Target, a BACON domain-containing protein from a Rikenellaceae bacterium: MLASCYVEGPITLEKHFIEVDYNAQEVILKADEEILNFTYVSTESDADSIKQEYSSQTARIIENDWFKLILNRNNPYCVYVSLKENLSDKDRKLTVKVMRTIRNDYALIVQKREPVPRK

Starting design, a 93-residue minibinder: SKTTITQTHPVYLGGKLVIITITVTRDGDKVVVDISIKPVKEGKKEPPKITETEPFMDVVPDEDDPDKLKVTIILTLKDENGNEVTVTVTVII

Predicted complex (target, then binder):
Amino acid sequence: MLASCYVEGPITLEKHFIEVDYNAQEVILKADEEILNFTYVSTESDADSIKQEYSSQTARIIENDWFKLILNRNNPYCVYVSLKENLSDKDRKLTVKVMRTIRNDYALIVQKREPVPRK
Amino acid sequence: SKTTITQTHPVYLGGKLVIITITVTRDGDKVVVDISIKPVKEGKKEPPKITETEPFMDVVPDEDDPDKLKVTIILTLKDENGNEVTVTVTVII
Repeated sequence: MLASCYVEGPITLEKHFIEVDYNAQEVILKADEEILNFTYVSTESDADSIKQEYSSQTARIIENDWFKLILNRNNPYCVYVSLKENLSDKDRKLTVKVMRTIRNDYALIVQKREPVPRK
Repeated sequence: SKTTITQTHPVYLGGKLVIITITVTRDGDKVVVDISIKPVKEGKKEPPKITETEPFMDVVPDEDDPDKLKVTIILTLKDENGNEVTVTVTVII
């Protein structure tokens, strides 16, 4: 039996949990291997519309009403996460899944809600 | 020029209706997928409360037509009770 010469090693994100404040901001998820594809899992009520984009110059974009995720071909080790300001009354949670052919890793991003004003 | 294909998929999540509309637009090497998720109130049933969403998209050259792309979309939804539905759509564009 001839075995394949390709053995895929694990892919590992530098951070698996990131907590940020309510402000609009960018979070960068960096992996130790090239990311071939990605998606997300959201655990709160999301927008009822999801936009995904693929092109030869931008490997992948996923966007909804509060975040934008970008994997760029010129830096395939990073998923750029743009967060809009969280003016809601709940912390927002976003799990990003980065993938190779059979290996993956996850990072949870929590964006805190806007602080409630003291009386 | 742009080419657009739209599909509508009614599905049941925990016995409650969700209308999923998937629109695929191609312009040259660019593919845009818009996914609309609409929980529906059927009569006196409250619409499902969706608490988890996982989209997935893959774009590869079509095996039969080298000028076309095979776009695979997989959408998984969960409600507040842990019920789950997965919709798989393949579009050649």

The site lies mainly on target strands spanning Asn37 to Ser42 and Ser49 to Ser55. The binder's third strand (around residues 30 to 37) forms backbone hydrogen bonds with target Asp48, Ile50, Gln52 and Tyr54, while its fourth (around 52 to 59) runs beside target Asn37 to Ser42. All structures and outcomes here are computed and have not been tested experimentally. Each mutant carries swaps in the binder and is compared with its parent, the best design up to that point.

## Mutant 1: Glu54Asp/Pro55Phe

Bearing Glu54Asp/Pro55Phe, the binder is predicted to bind less strongly. Phe55 gains a backbone hydrogen bond to target Tyr40 and reaches Gln52 and Ile62, but gives up proline's contact with target Ile50. The shorter Asp54 keeps target Val41 and loses Thr39. Either swap could be responsible.

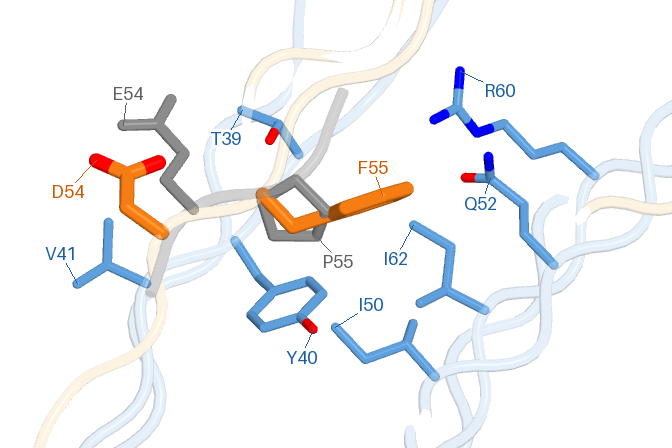
Glu54Asp/Pro55Phe near target Thr39, Tyr40, Val41 and Ile50, with old side chains gray, new ones orange and target residues blue. Here and below, any dashes link polar atoms that lie close in one sampled model; the text goes by what most predictions agree on, which may be fewer bonds.

## Mutant 2: Asp29Ser/Val59Leu

The modelled consequence of Asp29Ser/Val59Leu is a large loss of binding. In the parent, loop residue Asp29 hydrogen-bonds to target Ser56 and Val59 rests against target Tyr54. The mutant cannot be placed reliably on the target, so the fate of those contacts is unknown.

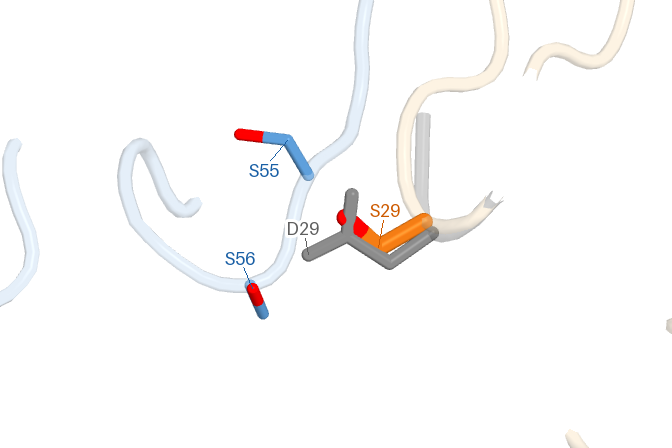
Asp29Ser, overlaid on the parent's pose, beside target Ser55 and Ser56.

## Mutant 3: Ile35Tyr

With Ile35Tyr in place, the binder underperforms the parent in the prediction. Tyr35 lies against target Ile50 and hydrogen-bonds to Gln52, and binder Lys38 gains a salt bridge to target Asp48. However, backbone bonds to target Ile50, Asp48 and Ser42 disappear, suggesting that the bulky ring pries the paired strands apart.

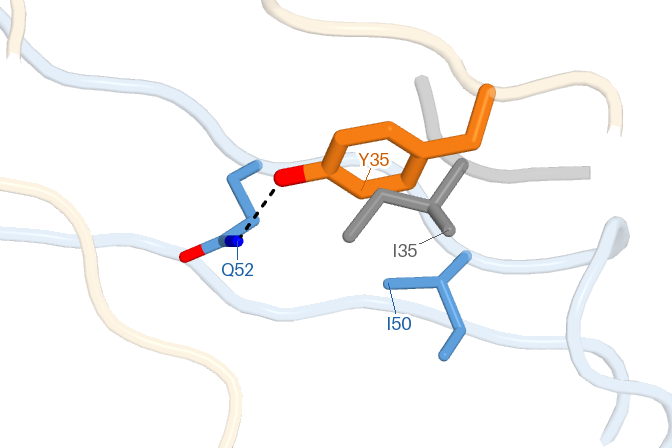
Ile35Tyr with target Ile50 and Gln52.

## Mutant 4: Glu54Arg

Glu54Arg produces looser predicted binding than the parent. Glutamate contacts both target Thr39 and Val41, whereas arginine retains only Val41. The swap also reverses the charge near target Lys97, which may add repulsion.

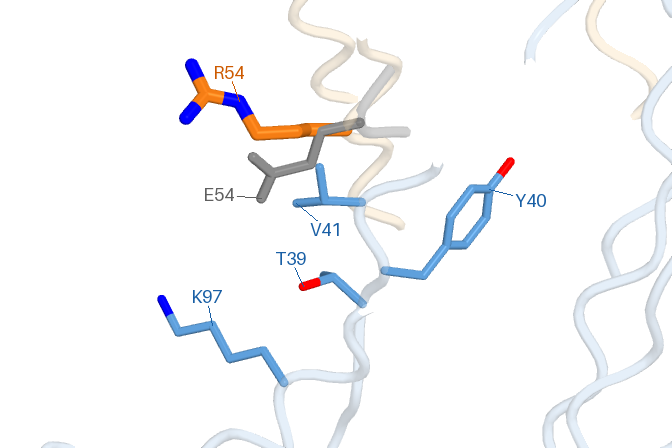
Glu54Arg among target Thr39, Tyr40, Val41 and Lys97.

## Mutant 5: Val33Trp/Ile35Trp

In the model, Val33Trp/Ile35Trp appears to compromise binding severely, and no dependable pose emerges. The original residues pair through their backbones with target Gln52 and Ile50. Two large indole rings on the same face of the strand probably leave too little room for that pairing.

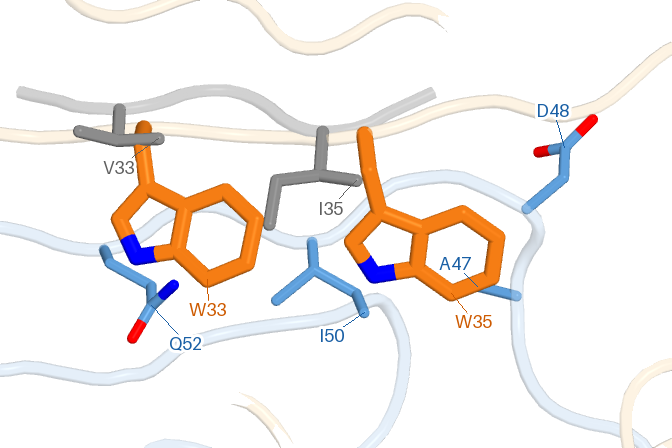
Val33Trp/Ile35Trp, superimposed on the parent's pose, near target Asp48, Ile50 and Gln52.

## Mutant 6: Asp34Glu

The computed effect of Asp34Glu on binding is strongly unfavorable. The longer side chain trades a hydrogen bond to target Ser49 for contact with Lys51. The binder's fourth strand also loses contacts with target Val41, Ile50 and Asn37. Since the charge is unchanged, side-chain length seems to be what matters.

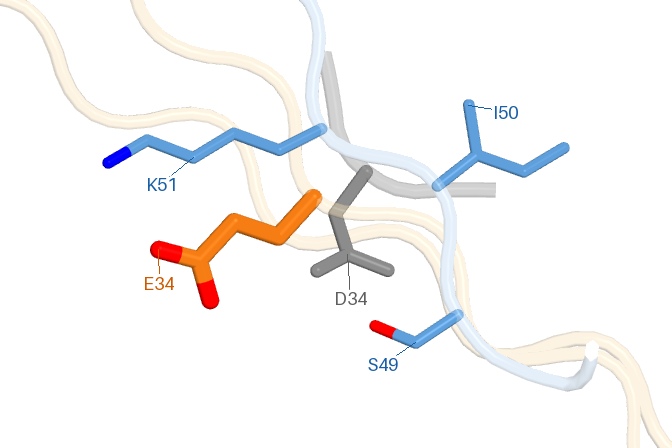
Asp34Glu beside target Ser49, Ile50 and Lys51.

## Mutant 7: Val31Trp

Carrying Val31Trp, the binder is expected to bind far less strongly. Val31 pairs with the backbone of target Tyr54, and the mutant has no reliable placement. Valine favors strand geometry and takes little space, so crowding by tryptophan is a plausible cause.

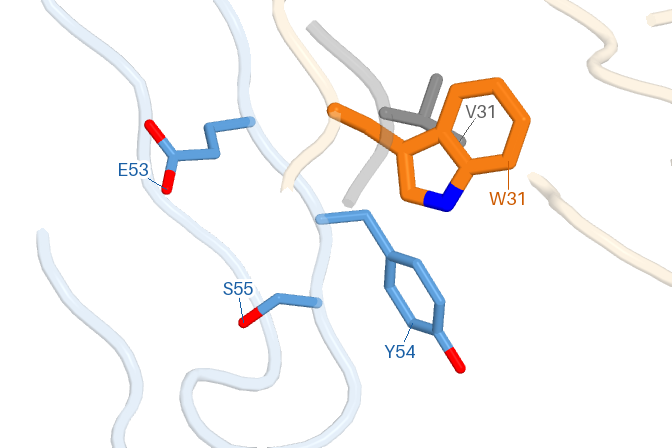
Val31Trp, laid over the parent's pose, with target Glu53, Tyr54 and Ser55.

## Mutant 8: Thr53Ile

Thr53Ile brings a predicted gain in binding, and this mutant becomes the parent. Both residues make the same backbone bond to target Ser42, so the contacts at this position do not explain the gain. Isoleucine keeps threonine's strand-favoring branched shape, and its nonpolar side chain may better suit nearby target Tyr40 and Ile50.

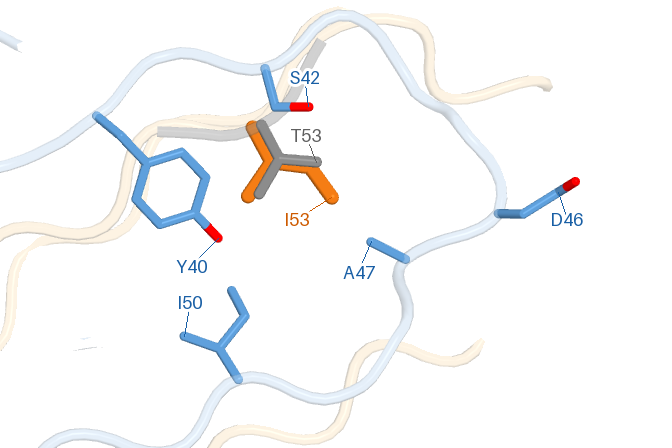
Thr53Ile near target Tyr40, Ser42, Ala47 and Ile50.

## Mutant 9: Lys30Ala/Glu54Met

With Lys30Ala/Glu54Met, the modelled binder falls far short of the parent. There, Lys30 forms a salt bridge with target Glu53, and Glu54 forms one with target Lys97. The neutral replacements can make neither, Met54 loses target Thr39, and backbone bonds to target Gln52 and Ile50 vanish. The charge pairs may help hold the strands in register.

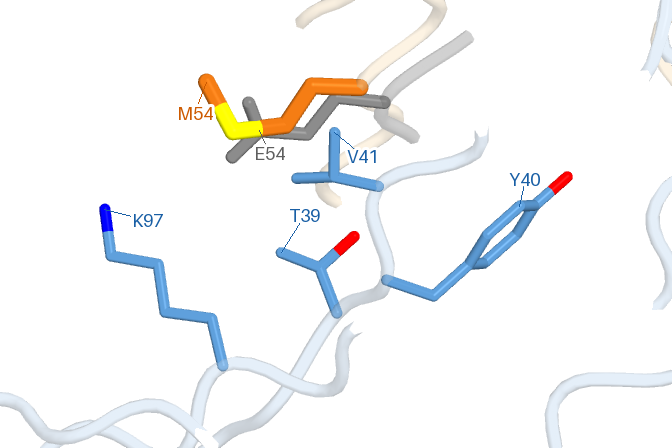
Glu54Met with target Thr39, Tyr40, Val41 and Lys97.

## Mutant 10: Ile35Ala

Compared with the parent, Ile35Ala gives weaker computed binding. The backbone bond to target Ile50 survives and binder Met57 gains contact with target Glu53 and Tyr54, so the contacts offer no clear cause. Given the tyrosine result as well, this position seems to suit a medium-sized, branched side chain.

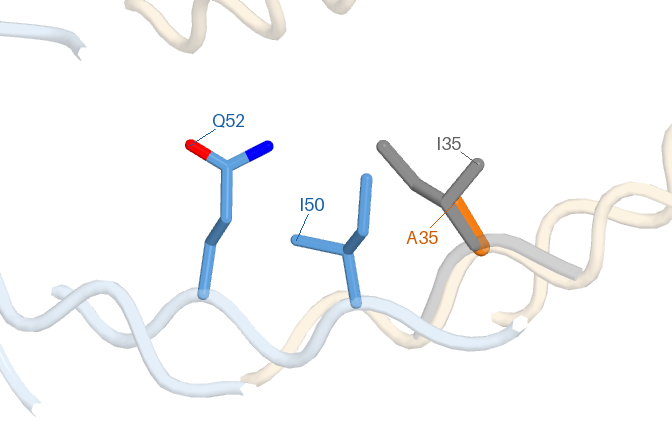
Ile35Ala beside target Ile50 and Gln52.

## Mutant 11: Glu54Ala/Val59Thr

Glu54Ala/Val59Thr is predicted to impair binding greatly. Ala54 only grazes target Thr39 and Val41 and cannot bridge to Lys97, and binder Met57 loses its backbone bond to target Asn37. Thr59 still meets target Tyr54. Position 54 is the likelier cause, although the added polarity at 59 may contribute.

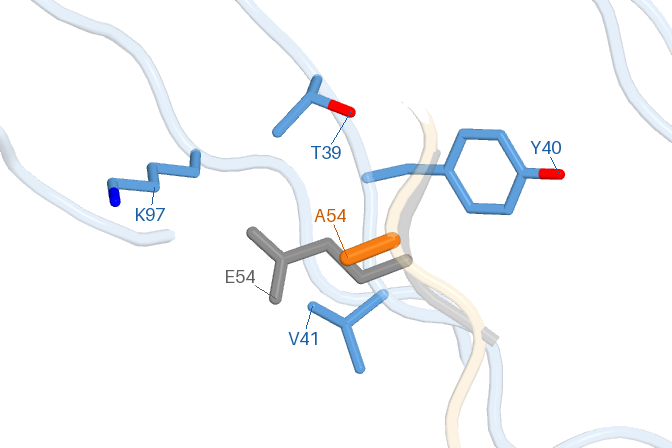
Glu54Ala near target Thr39, Tyr40, Val41 and Lys97.

## Mutant 12: Asp58Tyr/Val59Leu

The expected effect of Asp58Tyr/Val59Leu on binding is unfavorable. Asp58 lightly touches target Asn37 and Arg60, while Tyr58 only brushes Asn37, so removing a negative charge near the arginine may be costly. Leu59 keeps contact with target Tyr54. Leucine is thus compatible with a bound pose here, which casts tentative suspicion on Asp29Ser in mutant 2.

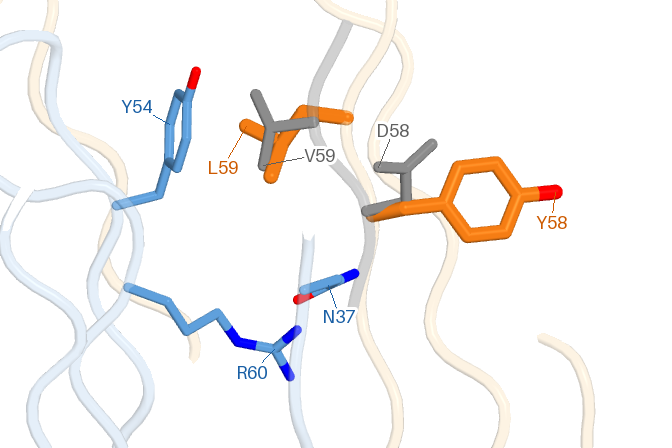
Asp58Tyr/Val59Leu with target Asn37, Tyr54 and Arg60.

## Mutant 13: Val33Asn/Ser36Thr

Bearing Val33Asn/Ser36Thr, the binder is predicted to bind more strongly, and both swaps are carried forward. Asn33 preserves the backbone pairing with target Gln52 and adds a further hydrogen bond to it, as suits neighboring amide side chains. Thr36, like serine, scarcely meets target Asp48, and binder Met57 gains contact with target Glu53. The new bond is an attractive explanation, but neither swap is tested alone.

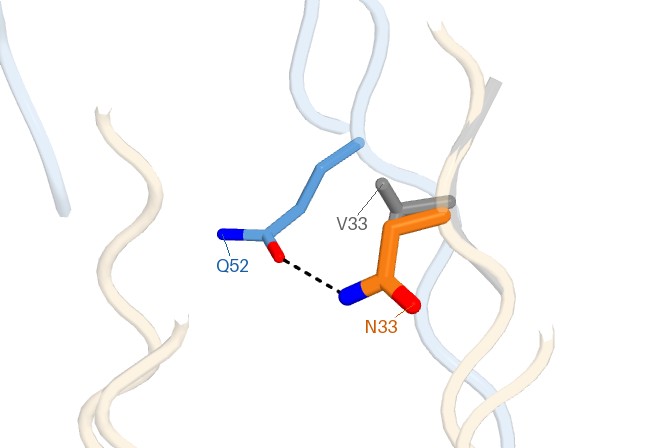
Val33Asn beside target Gln52.

## Mutant 14: Thr51Asn

Thr51Asn makes essentially no difference to modelled binding, and the parent is retained. Both small polar residues sit at the fringe of the interface, skimming target Ser42 and Thr43. Asparagine adds only a faint contact with target Glu44.

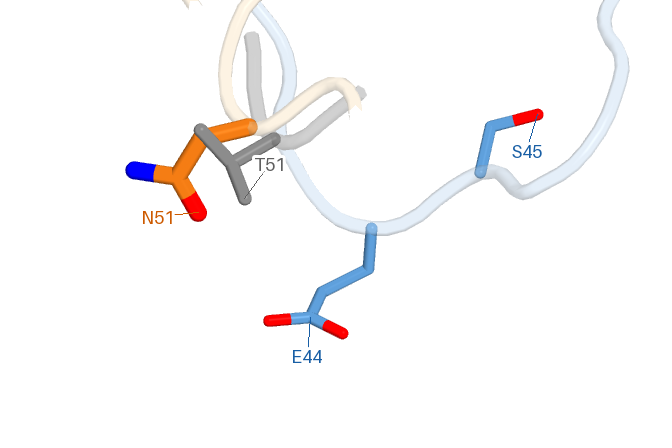
Thr51Asn near target Glu44 and Ser45.

## Mutant 15: Asn33Leu/Phe56Tyr

With Asn33Leu/Phe56Tyr in place, the binder is computed to perform far worse than the parent. Leu33 keeps the backbone pairing and touches target Gln52, but cannot supply asparagine's extra hydrogen bond. Tyr56 meets target Met99 as phenylalanine does, and binder Met57 loses target Glu53. The result fits a preference for a polar partner to target Gln52, though the tyrosine hydroxyl may also cost something.

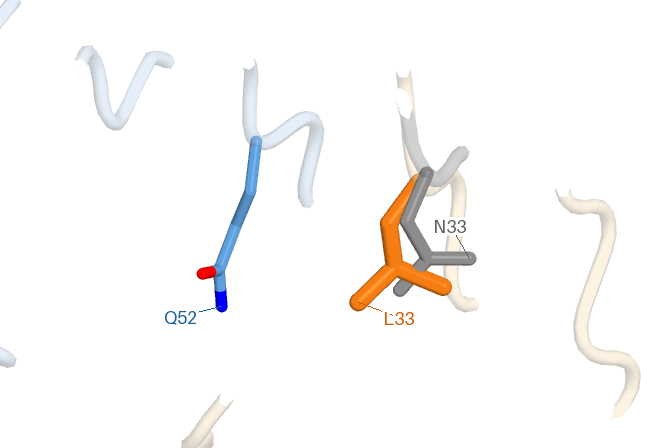
Asn33Leu with target Gln52.

## Mutant 16: Pro55Met/Met57Tyr

Pro55Met/Met57Tyr yields looser predicted binding. Met55 still contacts target Tyr40 and Ile50, but its backbone bonds to Tyr40 instead of Thr39. Tyr57 reaches target Ile62 and hydrogen-bonds to the backbones of Glu53 and Ile61. These added contacts leave the decline unexplained, although losing proline's rigidity could matter both here and in mutant 1.

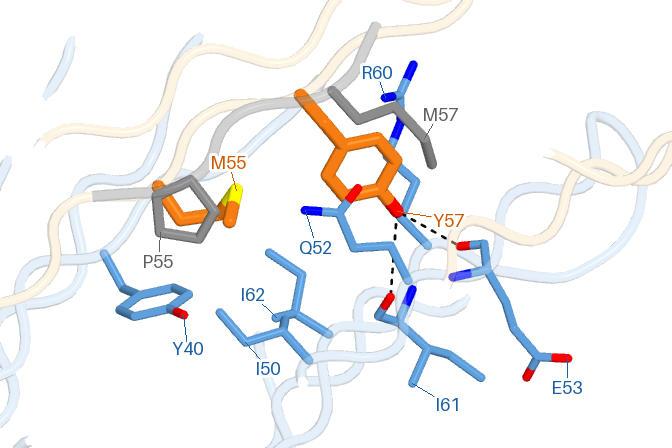
Pro55Met/Met57Tyr among target Tyr40, Ile50, Gln52, Glu53, Ile61 and Ile62.

## Mutant 17: Ile50Ser/Asp58Ile

In the prediction, Ile50Ser/Asp58Ile appears to reduce binding. The binder's loop position 50 has only a glancing contact with target Ser45 either way. Asp58 forms a salt bridge with target Arg60 in this parent, whereas Ile58 makes no lasting contact, and binder Met57 loses its backbone bond to target Asn37. As in mutant 12, the missing carboxylate is a likely contributor.

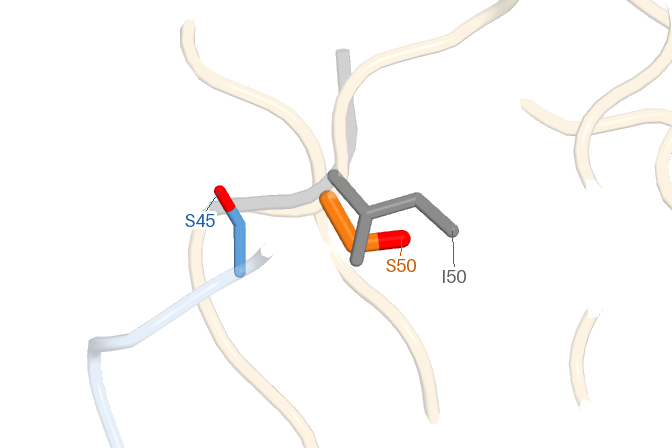
Ile50Ser near target Ser45.

## Mutant 18: Ser1Gly

The computed effect of Ser1Gly on binding is negligible, and the parent stands. Neither residue makes a persistent target contact from the binder's N-terminus.

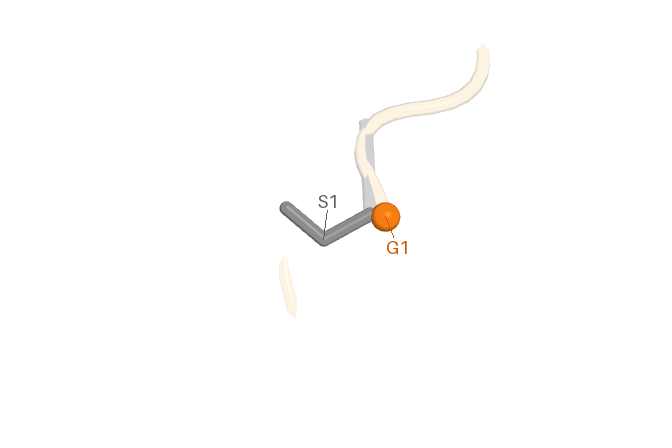
Ser1Gly, with no target residue close enough to be drawn.

## Final design

The best design is mutant 13, which carries Val33Asn/Ser36Thr/Thr53Ile. It is predicted to bind far better than the starting design, with a confidently modelled interface.

Final sequence: SKTTITQTHPVYLGGKLVIITITVTRDGDKVVNDITIKPVKEGKKEPPKITEIEPFMDVVPDEDDPDKLKVTIILTLKDENGNEVTVTVTVII

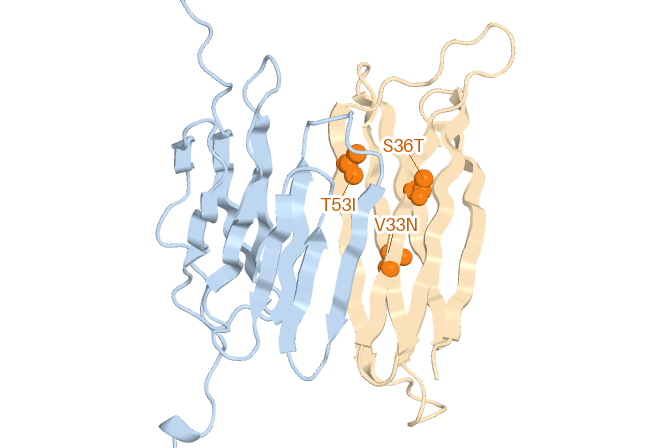
The final complex, with the target pale blue, the binder pale orange and the side chains that differ from the start as orange spheres.

## What the target wants

The predictions favor a binder whose backbone pairs with both target strands: positions 31, 33, 35 and 37 with target Tyr54, Gln52, Ile50 and Asp48, and positions 53, 55 and 57 with target Ser42, Thr39 and Asn37. Single swaps support compact, branched, nonpolar residues at binder positions 31, 35 and 53, the short aspartate at 34, and glutamate at 54, beside target Thr39, Val41 and Lys97.

Less certainly, because they come from paired swaps, the predictions favor binder Asn33 facing target Gln52, Lys30 facing Glu53, Asp58 facing Arg60 and Asp29 facing Ser56. They also favor keeping the binder's nonpolar Pro55, Phe56, Met57 and Val59 against target Tyr40, Met99, Gln52 and Tyr54, respectively. Binder positions 1 and 51 tolerate the modest changes tried.

The changes to avoid are large aromatics at binder positions 31, 33 and 35, trimming position 35 to alanine, lengthening Asp34, and removing or reversing the complementary charges. In these models, new side-chain contacts do not make up for disrupted strand pairing.